# A nanobody on the helices of a tetratricopeptide repeat protein

The starting design is a nanobody (VHH) that lies across the helices of a tetratricopeptide repeat-containing protein from Thermoflexus hugenholtzii, touching it mainly through CDR2. All structures and outcomes here are computed predictions rather than measurements, and real binding may differ.

Target sequence: MHQREGQNAYRELAQQNPEVFLPHLARSLNDLGMWLSELGRREEALQATREAVEIYRRLAPQRPQTFLPDLAMSLGAYGSVLLDLGRAREAREAFAEGLRILLPFLRAEPAAFREPASVMLQGYQRACEALGETPDAPLIGEISRNLVTPAIEPDVLPGSAP

Starting nanobody: EVQLVESGGGLVQPGGSLRLSCAASGFTFSKYNMSWVRQAPGKGLEWVSYIHKYGFFTNYADSVKGRFTISRDNSKNTLYLQMNSLRAEDTASYYCARVRTGLRVPDVWGQGTLVTVSS

This is the structural model for those sequences.
Amino acid sequence: MHQREGQNAYRELAQQNPEVFLPHLARSLNDLGMWLSELGRREEALQATREAVEIYRRLAPQRPQTFLPDLAMSLGAYGSVLLDLGRAREAREAFAEGLRILLPFLRAEPAAFREPASVMLQGYQRACEALGETPDAPLIGEISRNLVTPAIEPDVLPGSAP
Amino acid sequence: EVQLVESGGGLVQPGGSLRLSCAASGFTFSKYNMSWVRQAPGKGLEWVSYIHKYGFFTNYADSVKGRFTISRDNSKNTLYLQMNSLRAEDTASYYCARVRTGLRVPDVWGQGTLVTVSS
């Protein structure tokens, strides 16, 4: 509830020095949004996660390797809140965008990104189901191939790229 | 009962890498946000990193940002910390911590695993 004090401080600092403090504001908003979602305060969670996505969209072109994963993760959080609100079309779009951005990072570092990619894929599929729409099969295929954990049969997959 | 067991610490040269693991048991791991905390010899506790229960949010202390990566595998009840470009000042005991639902404070801690970065 009162996590807004830290957010307000970063908001003031970001007005003065945006390159340094916009990343802190975006992280605070994403965290606040997830917190509000856990408390059932869905509309406030939506506002916070949406703003985080908007900030990361501004940051990602400047430093893509740094901020594209953050943008993808914030789209996952935003999509999850949208599903909780019954806004399935918007959720589908957020999850699909997040998954497409995340895919190259998932391929390069599967241990870091497998868990959020799995949750976003499930959210994407649930959104498509709610809309009565066929999911993008190439997207599902690309993500699913990178979700296989090596703990099942590590000796069977020598030299295979995830 | 509720347990967090860290592993993967050891002696490493500056510039090296280590991957820490934390095995969780006795609770539903996927319902909890998690954190890494460290304590350098003779110093206080320093928060290192935090991860959302589904990995949608990660955050890092400025001292480790860009070098350390927190991750989790909820199917294995395991939290990870990938530590790259290690420095002498990273020498510490590293603790896995469960974050209390609805609060930002840890409520369960592991015993720690020692990381020593030395020539």

Numbering runs sequentially along each chain and follows no antibody scheme. In CDR2, Phe56 rests on a nonpolar patch formed by target Gly76, Ala77, Pro116, Val119 and Met120. Tyr54 lies against target Val119, His52 against target Met34, and Phe57 against target Arg27 and Asp31. Binder Asn59 hydrogen-bonds to target Arg27.

Salt bridges join binder Lys53 to target Glu38 and, in CDR3, Arg104 to target Asp31. In the framework, Asn74 hydrogen-bonds to target Glu115, with the like charge of binder Asp73 close by. Each mutant is made from the best design so far, called the parent, and compared with it.

## CDR2 and the edge of CDR3

Phe56→Ser + Arg104→Gln scores far below the parent, and the mutant has no reliably predicted pose. Serine is too small and polar to cover the nonpolar patch as the phenyl ring does, while glutamine lacks the charge that pairs with target Asp31. Either loss could matter, and the double edit cannot separate them.

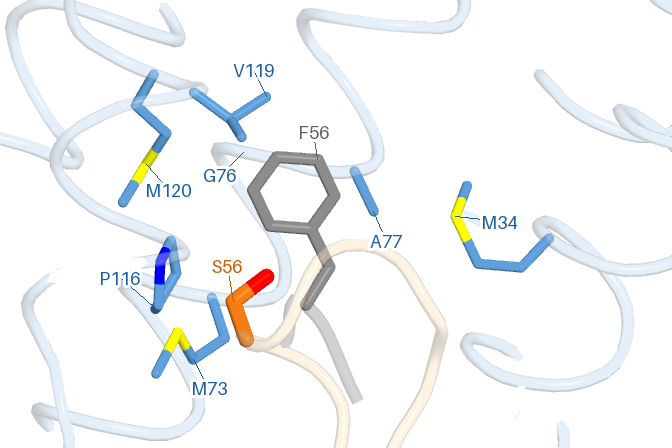
Phe56→Ser overlaid on the parent's pose, with the old side chain gray, the new one orange, and target residues including Ala77, Pro116 and Met120 blue. Only one of the repeated predictions is pictured each time, with dashes for its possible hydrogen bonds; the description keeps to bonds found in a majority of the models.

Asn59→Arg also falls far below the parent, leaving the nanobody's placement uncertain. Asparagine offers target Arg27 a compact, neutral hydrogen-bond partner. Arginine would bring a long, positive side chain up to another, so repulsion and crowding are likely causes.

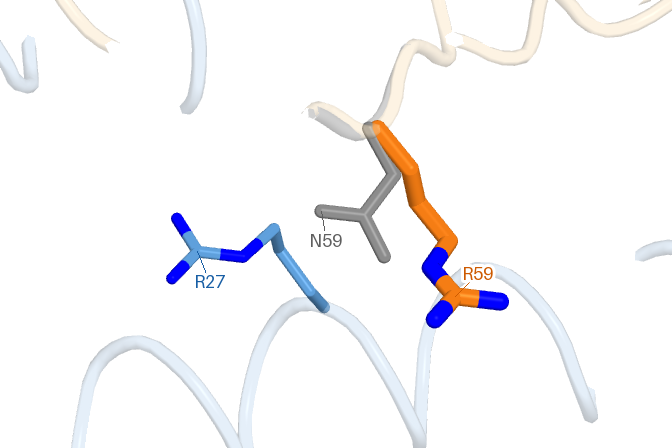
Asn59→Arg on the parent's pose, beside target Arg27.

With Tyr54→Arg + Phe56→Met, the design scores far below the parent. Both rings that meet target Val119 are gone, and no convincing complex emerges. Methionine is nonpolar but flexible, and arginine puts a charge beside a hydrophobic surface, so each may be a poor substitute.

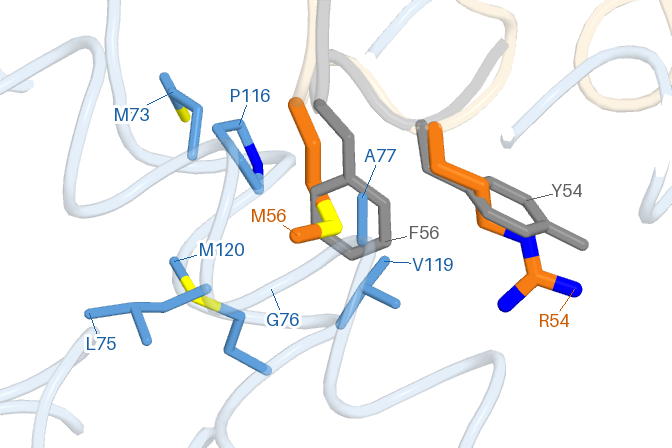
Tyr54→Arg + Phe56→Met overlaid near target Pro116, Val119 and Met120.

Phe57→Leu + Gly102→Arg scores above the parent, and both edits are carried forward. Leu57 keeps the contacts with target Arg27 and Asp31 and adds target Met34, which binder Phe56 now also touches. Where Gly102 only grazes target Trp35 and Glu38, the long arginine reaches target Leu39. A better-fitting branched side chain, a wider CDR3 footprint or both could account for the gain.

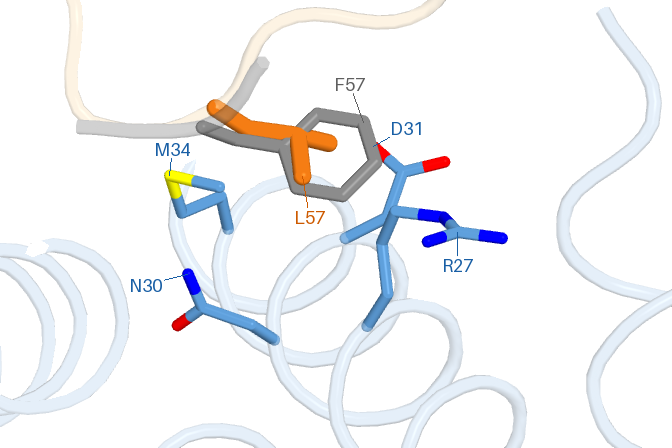
Phe57→Leu among target Arg27, Asn30, Asp31 and Met34.

## The CDR2 turn and the Arg27–Leu39 helix of the target

The mutant Tyr54→Gly + Leu57→Met scores far below this new parent and cannot be placed with confidence. Glycine removes the ring covering target Val119 and may loosen the turn. Methionine trades leucine's branched shape for a more mobile chain beside target Arg27, Asp31 and Met34. The share of each edit is unknown.

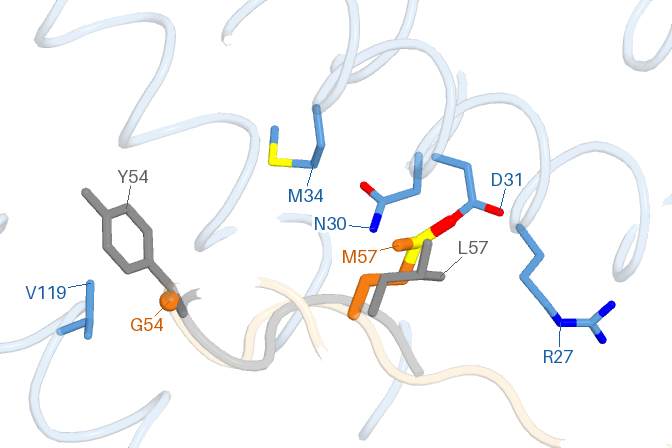
Tyr54→Gly + Leu57→Met with target Arg27, Asp31, Met34 and Val119.

Gly55→Phe + Thr101→Ala comes out far below the parent, without a dependable pose. Gly55 just brushes target Met73 and Pro116, and there may be no room for a ring at that spot. Alanine also trims the threonine that rests on target Glu38, removing a polar group near a charge.

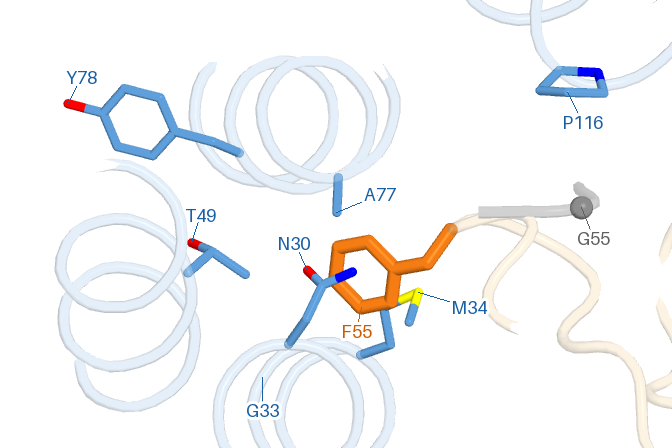
Gly55→Phe overlaid near target Asn30, Met34, Ala77 and Pro116.

Ser35→Thr + Arg104→Tyr likewise scores far below the parent, and its docking is unresolved. Tyrosine could in principle lie against target Trp35 as arginine does, but it cannot form the salt bridge to target Asp31. Binder Ser35 has no consistent contact with the target, so any effect of its edit is presumably indirect.

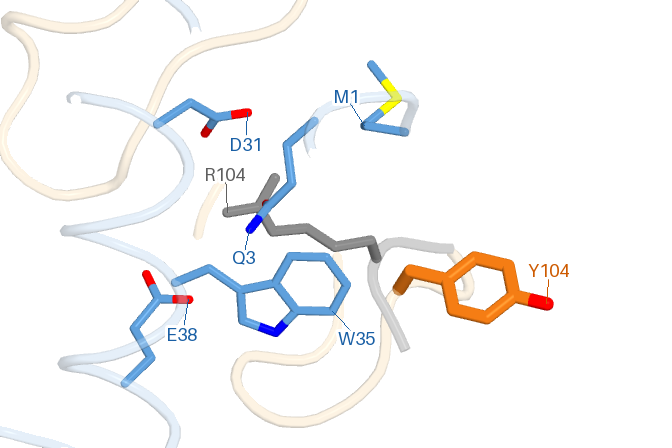
Arg104→Tyr on the parent's pose, near target Asp31, Trp35 and Glu38.

Combining His52→Asn + Leu57→Phe puts the design far below the parent, with no clear binding mode. Phenylalanine at 57 is already accommodated in the starting design, so suspicion falls mainly on position 52, where asparagine offers target Met34 less surface than the histidine ring does. That edit is not tested alone.

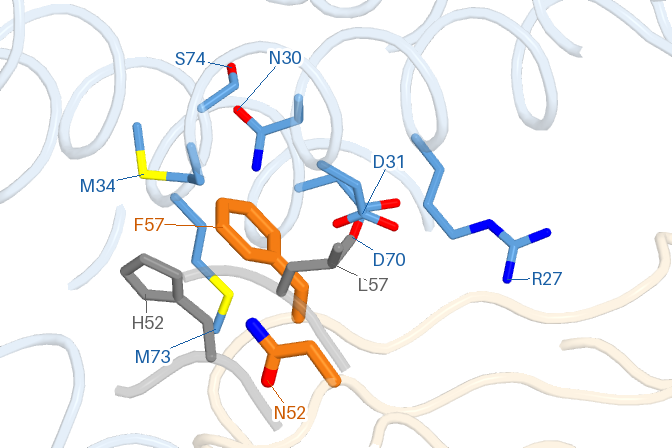
His52→Asn + Leu57→Phe with target Arg27, Asp31, Met34 and Met73.

For Leu57→Lys + Arg102→Thr, the result is far below the parent, and the modelled complex is unreliable. Lysine would replace nonpolar packing with a positive charge next to target Arg27. Threonine is probably too short to reach target Leu39 as arginine does.

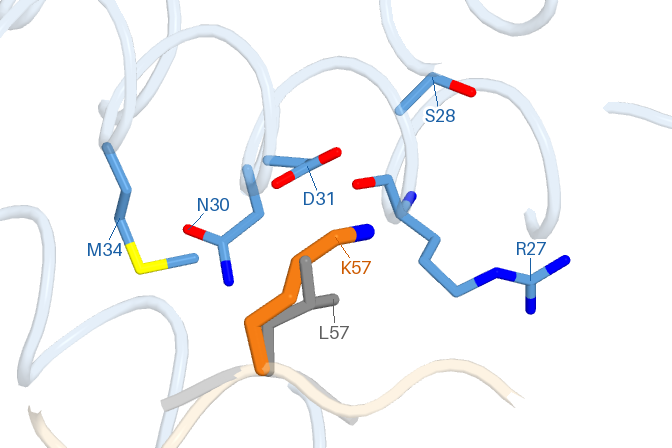
Leu57→Lys overlaid near target Arg27, Asp31 and Met34.

Phe56→Leu scores far below the parent. Although leucine is hydrophobic, this single edit is enough to leave the pose undetermined. The ring spans a surface running from target Met34 across Gly76 and Ala77 to Pro116, Val119 and Met120, which suggests that its size and flatness matter as well as its nonpolar character.

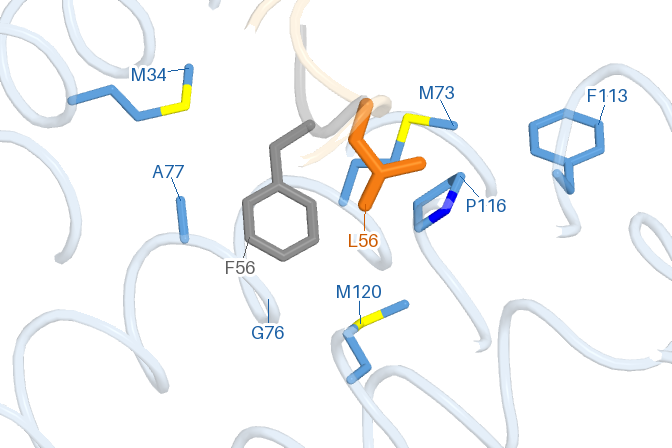
Phe56→Leu on the parent's pose, among target Met34, Ala77, Pro116 and Met120.

Gly55→Leu drops far below the parent, again with no trustworthy placement. Glycine's faint contact with target Met73 and Pro116 seems too small to explain such a loss. More probably, having no side chain lets the turn approach the helices closely, or permits a backbone shape that other residues resist.

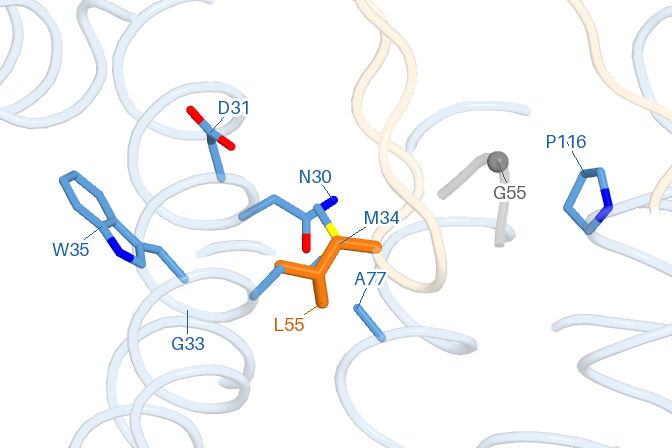
Gly55→Leu overlaid near target Asn30, Gly33, Met34 and Pro116.

Thr101→Asn scores far above the parent and takes its place. Asparagine rests on target Glu38 just as threonine does, but that glutamate changes partners: it regains the salt bridge to binder Lys53 seen in the starting design and loses a hydrogen bond to binder Asn33. The amide may help position Glu38 for charge pairing, though the contacts at 101 itself do not explain so large a gain.

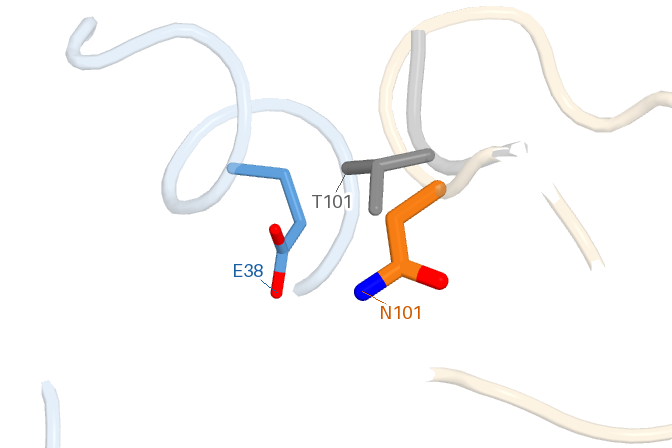
Thr101→Asn beside target Glu38.

Tyr54→Lys + Arg102→Leu lands far below the updated parent and yields no credible pose. In this parent, Arg102 touches target Leu39 and makes hydrogen bonds, involving backbone atoms, with target Trp35 and Glu38. Leucine has less reach and no side-chain donor. Lysine, meanwhile, puts a charged chain where a ring covers target Val119, so both edits may contribute.

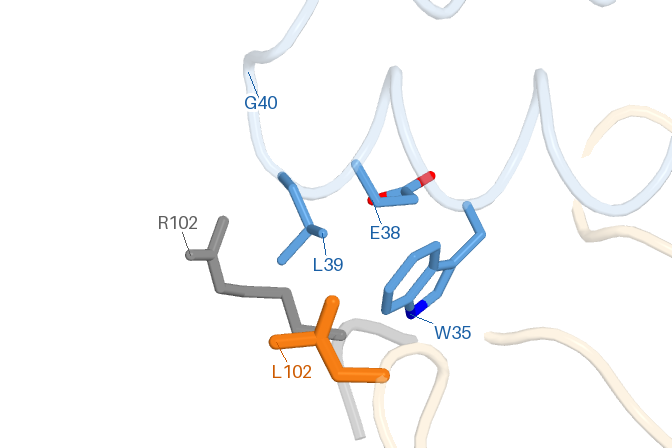
Arg102→Leu with target Trp35, Glu38, Leu39 and Gly40.

## The nonpolar patch and its polar flanks

The pair Tyr54→Leu + Phe56→Val scores far below the parent, with the nanobody's position in doubt. Both replacements are nonpolar, yet both are smaller than the rings they replace. Valine in particular seems too short to span the patch from target Gly76 to Met120, in keeping with the result for leucine at 56.

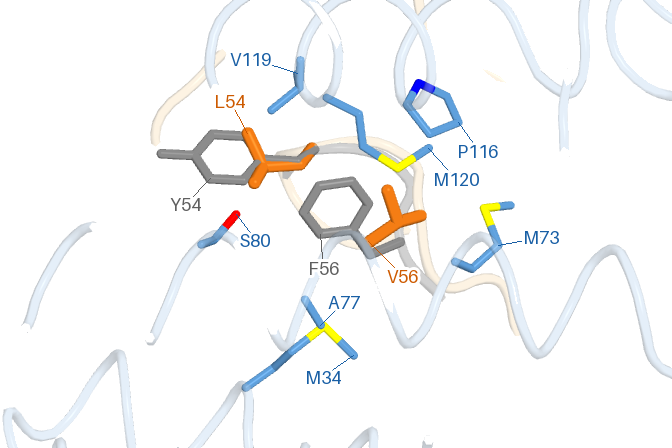
Tyr54→Leu + Phe56→Val overlaid near target Ala77, Pro116, Val119 and Met120.

Gly55→Lys + Phe56→Tyr also ends up far below the parent and lacks a well-defined complex. Tyrosine keeps the ring but brings a hydroxyl to the nonpolar patch, while lysine adds bulk and charge near target Met73 and Pro116. Because replacing Gly55 alone can be so costly, this mutant says little about tyrosine itself.

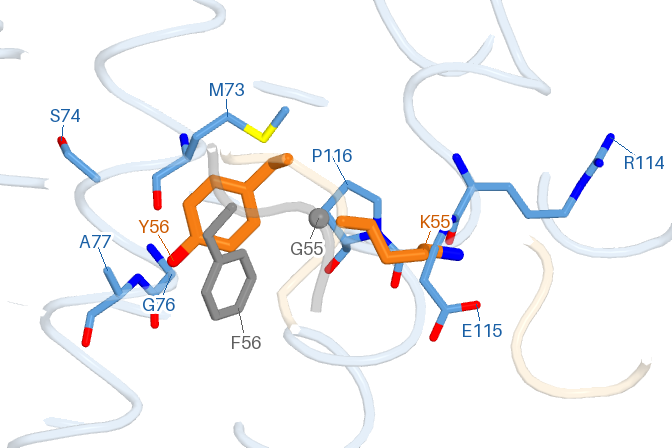
Gly55→Lys + Phe56→Tyr on the parent's pose, near target Met73, Ala77 and Pro116.

With Tyr50→Asn + Thr58→Pro, the design scores above the parent, and both edits are kept. Neither residue at 50 makes lasting contact with the target, and position 58 retains its backbone hydrogen bond to target Arg27. The changes appear next door. Binder Phe56 gains target Met73, Leu57 shifts from target Asp31 and Met34 to target Asn30 and Tyr56, and Asn59 loses its hydrogen bond to target Arg27. Proline may stiffen the strand, or the smaller residue at 50 may let CDR2 settle differently; neither edit can be credited alone.

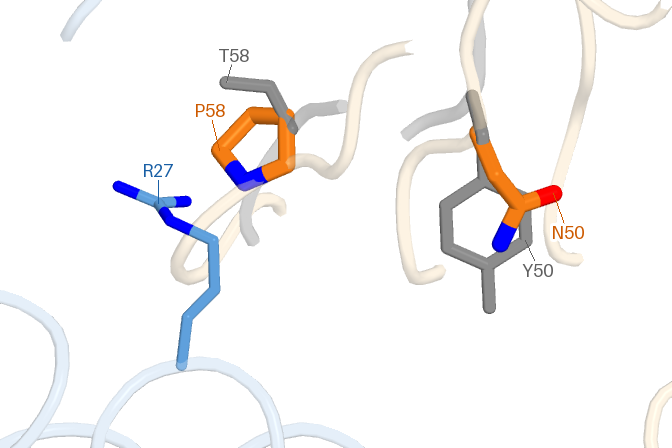
Tyr50→Asn + Thr58→Pro with target Arg27.

Lys53→Arg + Arg104→Leu scores below the parent. Arg53 preserves the salt bridge to target Glu38, and binder Phe56 picks up target Met34. Leu104 still lies on target Trp35 and adds target Gln3, but gives up both the salt bridge and the hydrogen bond to target Asp31. The added packing apparently fails to repay that polar loss, although the edit at 53 may also play a part.

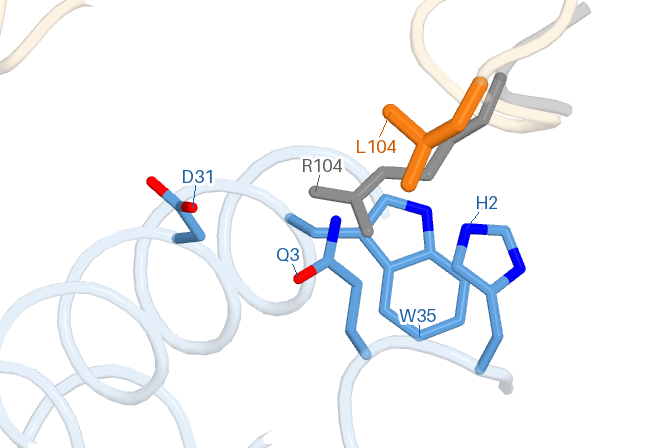
Arg104→Leu among target His2, Gln3, Asp31 and Trp35.

His52→Leu + Asn59→Val falls far below the parent, and no secure pose is predicted. Here Asn59 lies against target Arg27 and hydrogen-bonds to target Asp31, a bond that valine's side chain cannot make. Leucine might seem suited to target Met34, but it lacks histidine's flat, polar ring. Either change could be responsible.

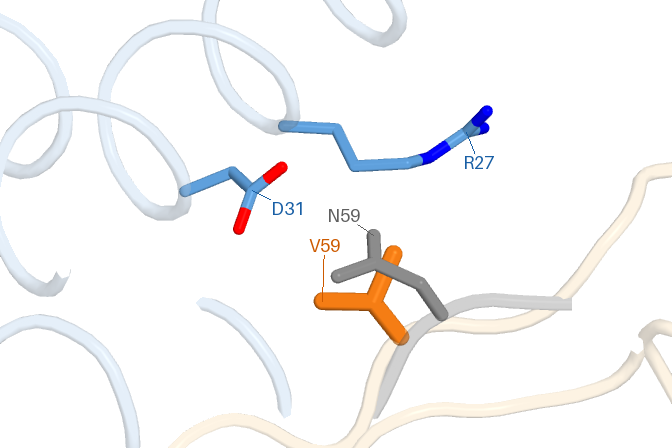
Asn59→Val beside target Arg27 and Asp31.

## The whole interface

The best design carries Tyr50→Asn + Phe57→Leu + Thr58→Pro + Thr101→Asn + Gly102→Arg. It scores far above the starting design, and its interface is predicted with confidence.

Final nanobody: EVQLVESGGGLVQPGGSLRLSCAASGFTFSKYNMSWVRQAPGKGLEWVSNIHKYGFLPNYADSVKGRFTISRDNSKNTLYLQMNSLRAEDTASYYCARVRNRLRVPDVWGQGTLVTVSS

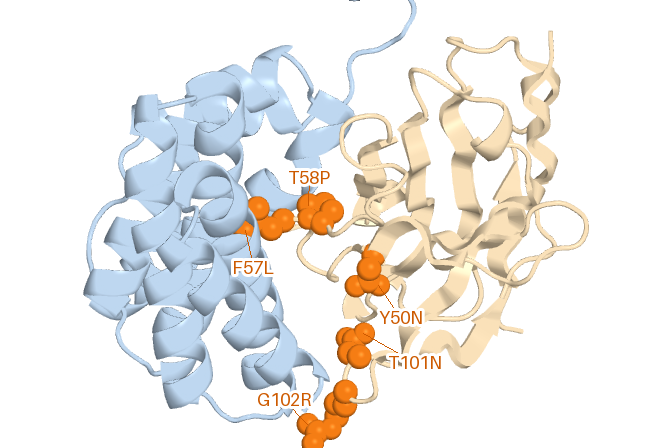
The final complex, with the target pale blue, the binder pale orange, and side chains that differ from the start as orange spheres.

The predictions favor a binder centered on CDR2, with phenylalanine at 56 covering target Met73, Gly76, Ala77, Pro116, Val119 and Met120, and glycine beside it at 55. They also favor rings at 52 and 54, against target Met34 and Val119, and leucine at 57, against target Asn30, Tyr56, Asp70, Met73 and Ser74. These three preferences rest on paired edits, as does the case for Asn50 and Pro58.

Around that core, the favored side chains are polar and matched to the target's charges. A neutral amide at 59 suits target Arg27 and Asp31, Lys53 and Asn101 suit target Glu38, and Arg104 suits target Asp31 and Trp35. Arg102 supplies the reach to target Leu39. The framework's contacts with target Glu115 remain untested.

The predictions argue most directly against bulk at 55, a smaller aliphatic residue at 56, and a positive charge at 59 facing target Arg27. With less certainty, they also discourage trading the polar bonds to target Asp31 for nonpolar packing.